Student: The target is a type III secretion effector protein from Pseudomonas.

Its sequence is: MNLGLYASTSLNFAQPYDNRNINSPRQGHGDIRSHYTQSLEPSPTPTDHSRTTSGMRVKNIWKDFFQVREGNCVTVSAIKAAMVKFGHHPADIFDTFKSTREGIEVTMKDGVKTAITHAELEMARASAGFAGRGKVLQHAIVLYALSAKRAQNEDNDYSAHQGYEAALRTLNDGESPGEALGRLGLINHMRKGDVQALKNGAIGTLATAHHSVAVIDGFIDLWGVKLPLANSGWEKAPHAWLLV

The starting minibinder is: SAVQERIMQLMQEMFQINDGSMEEVKEKIMEKLKEVLMLVQRHLDFDKASYALFKLVQVLKDEDSTQEDVQRALKRVEKALIKVMEEQNAANQ

Tutor: All the structures and binding outcomes we discuss are computed predictions, and none is a measurement.

Student: What happens in the first round, with F15M in the binder's helix 1?

Tutor: It scores about level with the starting design, which remains our baseline, the best design so far. Neither phenylalanine nor methionine keeps a steady contact with the target here. The modelled pose moves, but this position has no evident interaction to gain or lose.

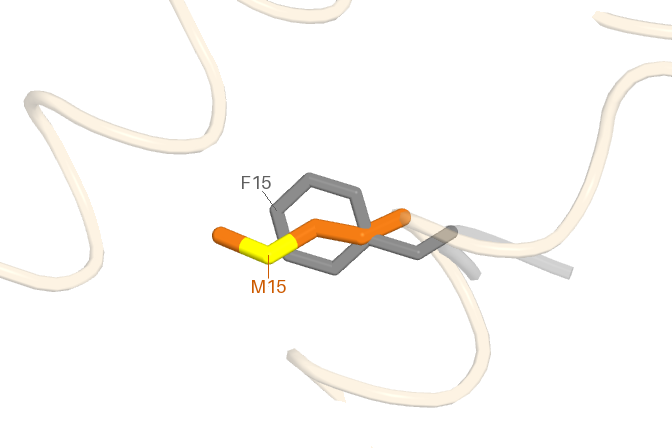
F15M, with no target residue near enough to draw; close-ups show the old side chain in gray, the new one in orange and target residues in blue. Here and below, any dashes link polar atoms that lie close in one sampled model; the text follows the consensus of the predictions, so the two can differ.

Student: What about E63Q, in a binder loop?

Tutor: The predicted effect is neutral, so E63 stays. The glutamate forms a salt bridge with target R133, which the uncharged glutamine gives up, and binder R42 also slips away from target S232. Apparently that salt bridge adds little, as often happens when charges are exposed to water.

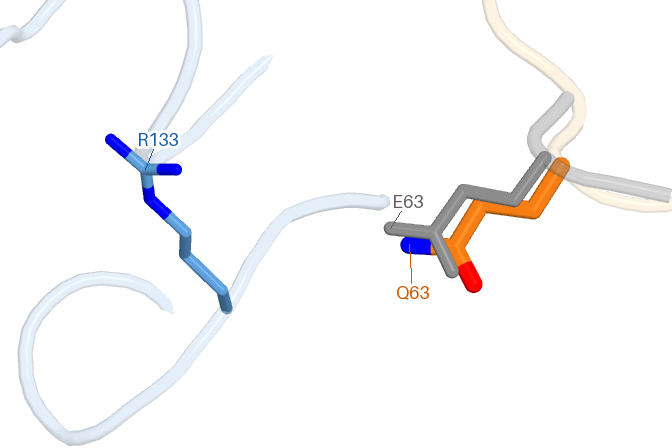
E63Q, shown with target R133.

Student: How does L37T in helix 2 fare?

Tutor: It is a far poorer predicted binder. The leucine rests against target L222 and L227, and with threonine the model cannot place the binder with any confidence. Threonine is shorter and polar, so it probably fails to cover this hydrophobic patch, though there are no reliable new contacts to inspect.

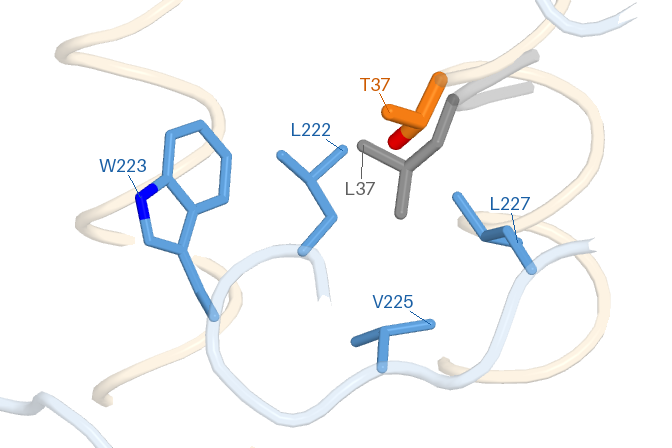
L37T, with target L222, W223, V225 and L227.

Student: And S50A in helix 3?

Tutor: By the model, it is about as likely to bind as the baseline, which stands. Alanine lies against target W223 just as serine does, while binder R42 loses touch with target S232. This suggests that the serine hydroxyl contributes little.

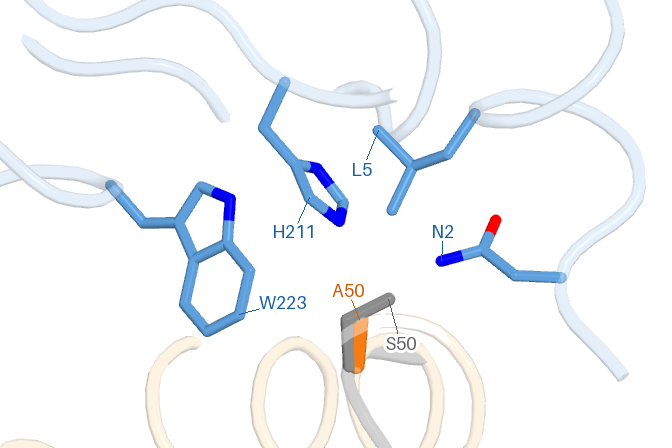
S50A, with target N2, L5, H211 and W223, and the old binder laid onto the new pose.

Student: What does S50D do at the same position?

Tutor: It is a better predicted binder and becomes the baseline. Aspartate keeps the contact with target W223, and also meets target H211 and forms a hydrogen bond with it. A carboxylate is a good partner for a histidine ring's NH, so this added bond plausibly explains the gain.

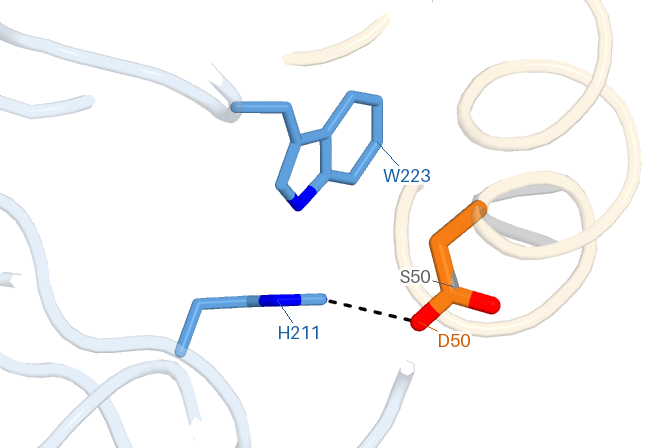
S50D, with target H211 and W223, and the old binder superposed on the new pose.

Student: With D50 carried forward, what comes of F46M in helix 3?

Tutor: The substitution is computed to be unfavorable, so F46 stays. In the baseline, the phenylalanine sits against target H211 and W223. Methionine still reaches W223 but trades H211 for target L222. A flat, rigid ring may suit those aromatic neighbors better than a flexible chain does.

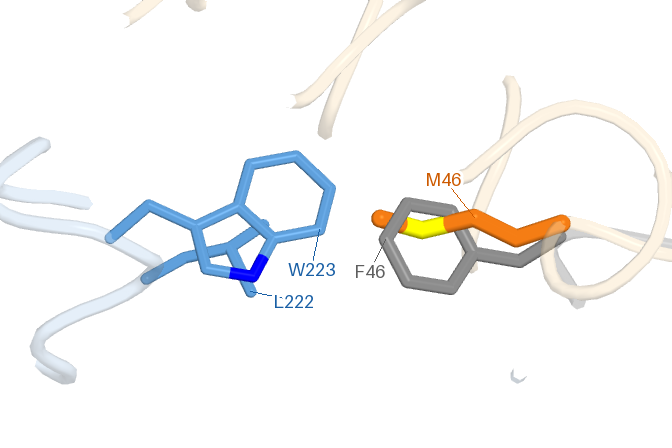
F46M, with target L222 and W223, and the old binder overlaid on the new pose.

Student: How about V57I, further along that helix?

Tutor: It scores below the baseline. Both side chains touch target W223 and V225, but with isoleucine the pose changes and binder L53 comes off W223. My inference is that the space is snug, and even an extra methyl group disturbs the neighboring packing.

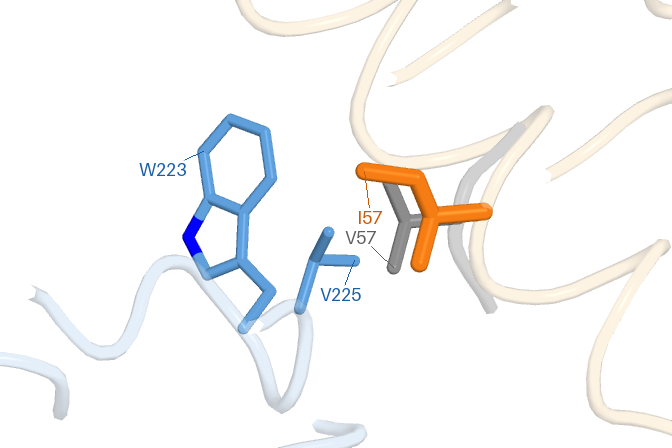
V57I, beside target W223 and V225.

Student: What is the result for R42M in helix 2?

Tutor: There is no appreciable predicted change, and R42 is retained. Arginine leans on target N231 and donates a hydrogen bond to its backbone. Methionine loses the bond but touches both N231 and target S232. Either the added packing compensates, or the bond is worth little.

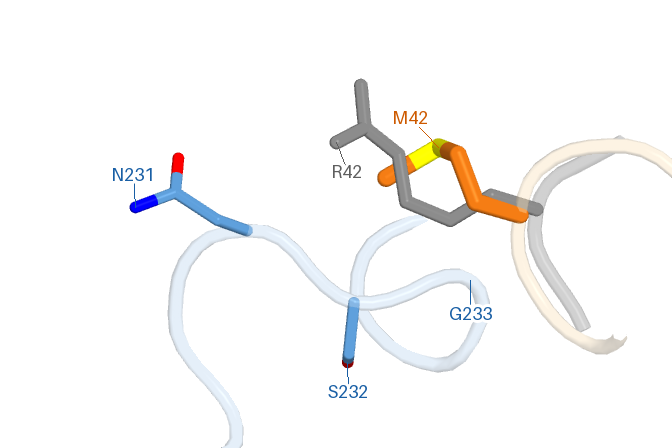
R42M, with target N231, S232 and G233.

Student: And K61N in helix 3?

Tutor: That design is much less likely to bind, by the model. Lysine lies along target F66 and G224 and hydrogen-bonds to the G224 backbone. Asparagine keeps F66 and bonds to target K63 instead, leaving G224, while binder F54 loses target E70. The shorter side chain probably cannot reach G224, and its new bond does not appear to make up for that.

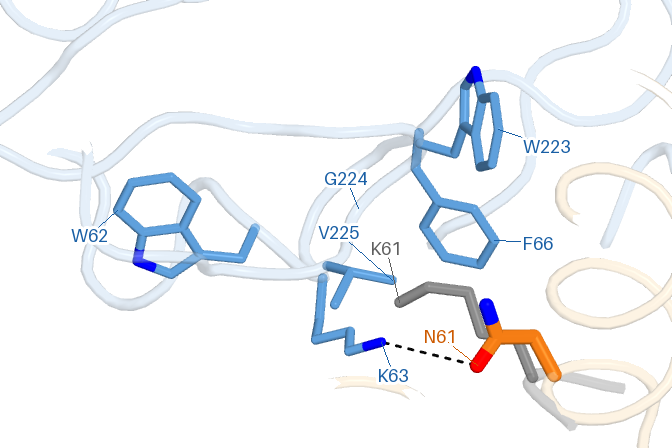
K61N, among target W62, K63, F66, W223, G224 and V225.

Student: What does the round with K55W, also in helix 3, give?

Tutor: The predicted effect is strongly negative. The lysine has no lasting contact with the target, whereas tryptophan meets target F13. In the altered pose, binder Q58 loses its hydrogen bond to the target V68 backbone, and binder K61 gains one to the target W223 backbone. The bulky ring may push the binder into a poorer fit, but these contacts do not fully explain so large a drop.

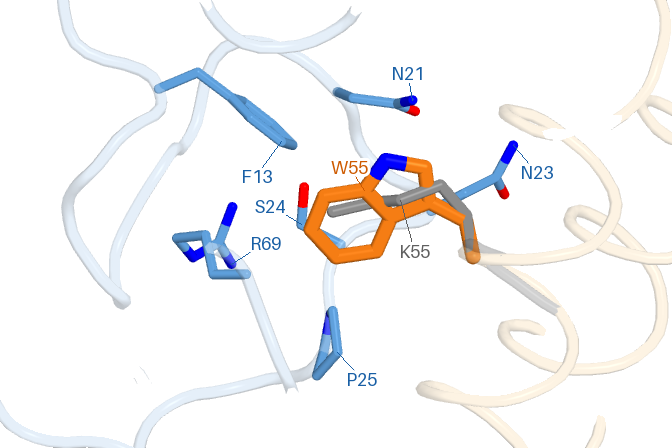
K55W, with target F13, N21, N23, S24, P25 and R69, and the old binder laid onto the new pose.

Student: What about K75R in helix 4?

Tutor: It scores on a par with the baseline and is not kept. The positive charge is preserved, and neither side chain steadily engages the target, which fits the lack of effect.

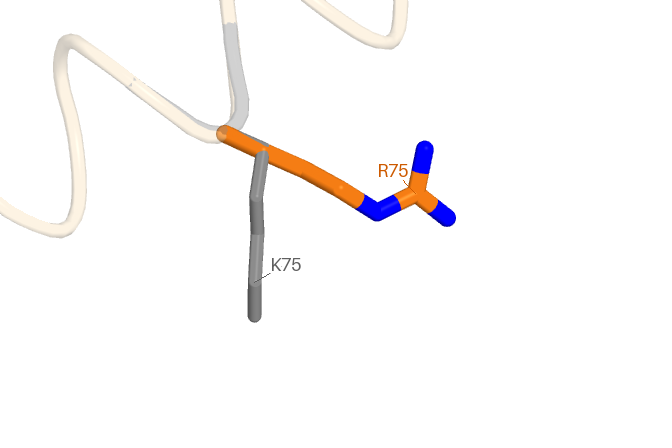
K75R, with the old binder superposed on the new pose and no target residue close enough to draw.

Student: Back in helix 3, how does D50E compare?

Tutor: It is a poorer predicted binder than the baseline. Glutamate still touches target W223, but loses both the hydrogen bond and the packing that aspartate has with target H211. The charge is the same, so the extra methylene probably misplaces the carboxylate. Among serine, alanine, aspartate and glutamate, only aspartate engages that histidine, and it stays.

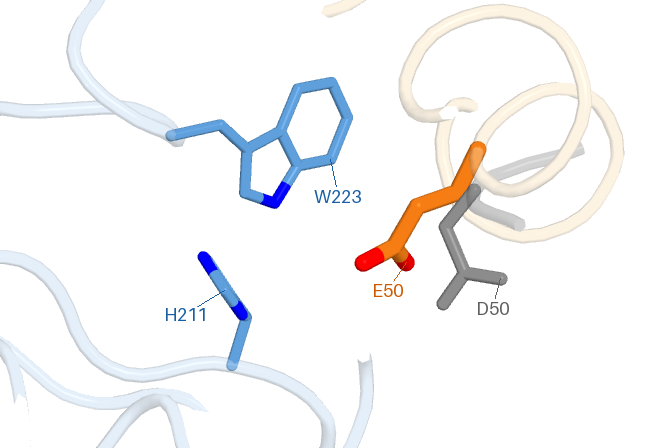
D50E, beside target H211 and W223.

Student: What follows from F54R, a helical turn away?

Tutor: The predicted effect is negative. Phenylalanine spreads across target Q67, V68, R69, E70 and W223. Arginine keeps W223 and makes a hydrogen bond to the V68 backbone, but gives up the rest of that packing. Broad coverage by an aromatic ring seems more valuable here than the added polar bond.

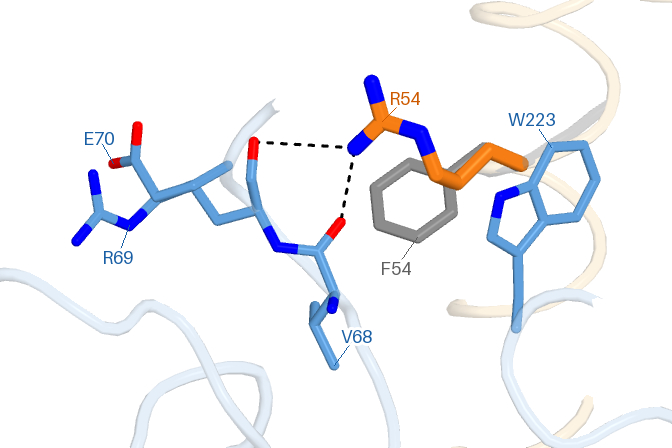
F54R, with target V68, R69, E70 and W223, and the old binder overlaid on the new pose.

Student: And A80G in helix 4?

Tutor: It is computed to be roughly neutral, leaving the baseline as it is. Neither residue has a stable contact with the target. Glycine generally makes helices less stable, but no such cost shows in this binding prediction.

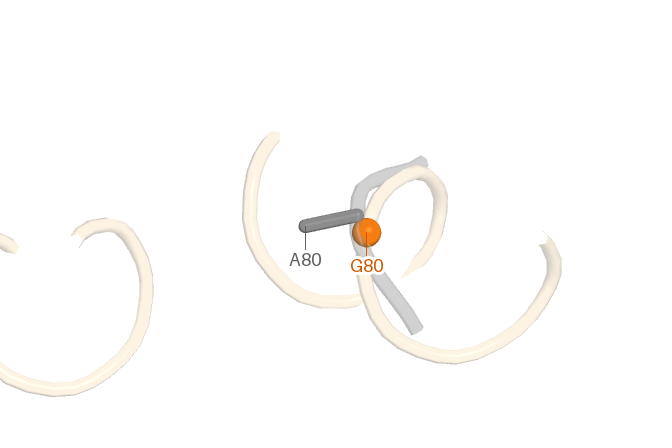
A80G, with no target residue near enough to show.

Student: How does K61Y in helix 3 turn out?

Tutor: It scores far below the baseline. Like asparagine, tyrosine keeps target F66 and bonds to target K63 while losing the lysine's hold on target G224. Helix 2 also resettles: binder M30 leaves target V225, and binder K34 and L37 leave target L227. Binder L37 picks up V225 and binder Q41 makes a backbone hydrogen bond with target G233, but K34 ends up near the like charge of target K63. Since both a small and a large replacement lose G224, that interaction is the likely common cause.

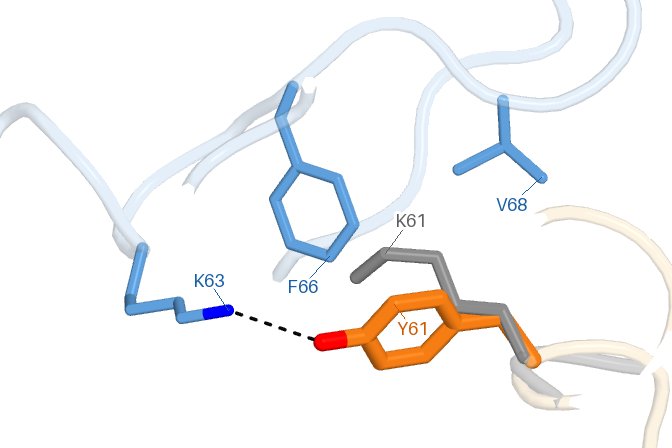
K61Y, with target K63, F66 and V68, and the old binder laid onto the new pose.

Student: What does A52Y in helix 3 do?

Tutor: Predicted binding is essentially unchanged, so alanine stays. Despite its size, tyrosine finds no consistent contact with the target, and alanine has none either. The position seems to have room for bulk without benefiting from it.

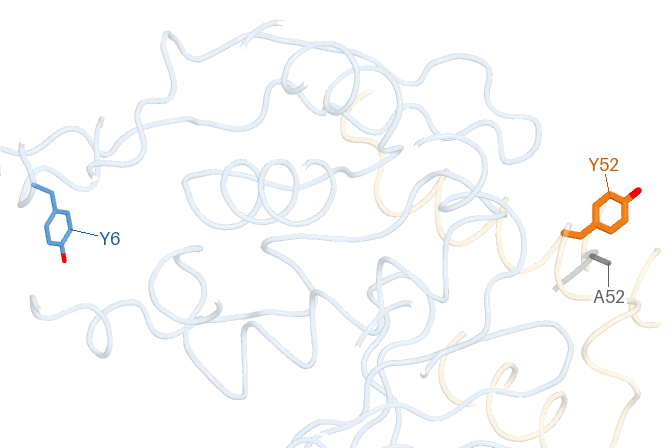
A52Y, shown with target Y6.

Student: And Q41M in helix 2?

Tutor: This design is more likely to bind, by the model, and becomes the baseline. Glutamine touches only target W234, while methionine keeps that contact and adds target I220, L227 and S232. Those surroundings are largely hydrophobic, so a flexible nonpolar chain probably fills them better than a polar amide of similar length.

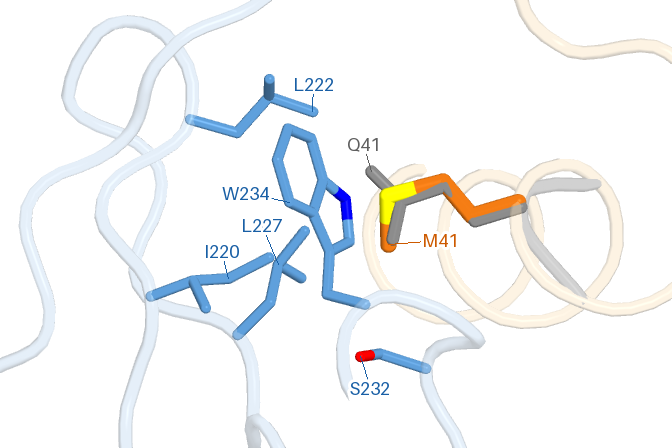
Q41M, with target I220, L222, L227, S232 and W234, and the old binder superposed on the new pose.

Student: Which design is best overall?

Tutor: The one carrying S50D and Q41M. It is a far better predicted binder than the starting design, and its interface is modelled with confidence.

Its sequence is: SAVQERIMQLMQEMFQINDGSMEEVKEKIMEKLKEVLMLVMRHLDFDKADYALFKLVQVLKDEDSTQEDVQRALKRVEKALIKVMEEQNAANQ

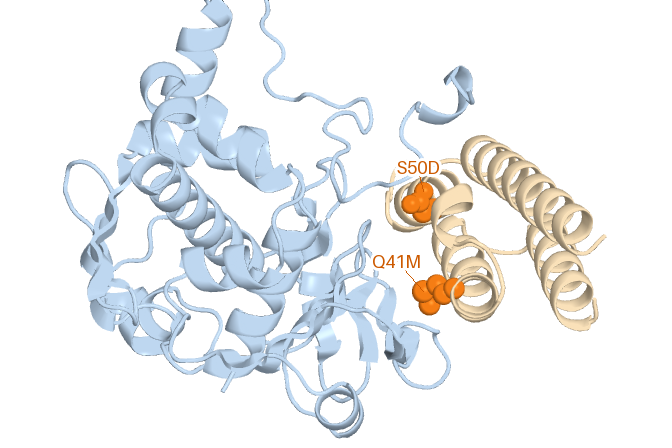
The whole final complex, with the target in pale blue, the binder in pale orange and the substituted side chains, M41 and D50, as orange spheres.

Student: So what does this target want from a binder?

Tutor: The predictions favor hydrophobic packing along the target's stretch from I220 to W234. On binder helix 2, that means leucine at 37 against target L222 and L227, and methionine at 41 reaching target I220, L227 and W234. On helix 3, it means aromatic rings at 46 and 54 and a compact valine at 57, all gathered around target W223. Binder M30, K34, M38, D47, L53 and Q58 also contact the target, but no substitution tests them.

They also favor polar side chains of a particular reach: aspartate at 50 for target H211, and lysine at 61 for the target G224 backbone. The polar interactions of binder R42 and E63 appear dispensable, and the substitutions at 15, 52, 75 and 80 make little difference.

By the model, the things to avoid most are a small polar residue such as threonine at 37, asparagine or tyrosine at 61, and tryptophan at 55. Smaller predicted penalties come from giving up the ring at 46 or 54, or adding even one carbon to D50 or V57.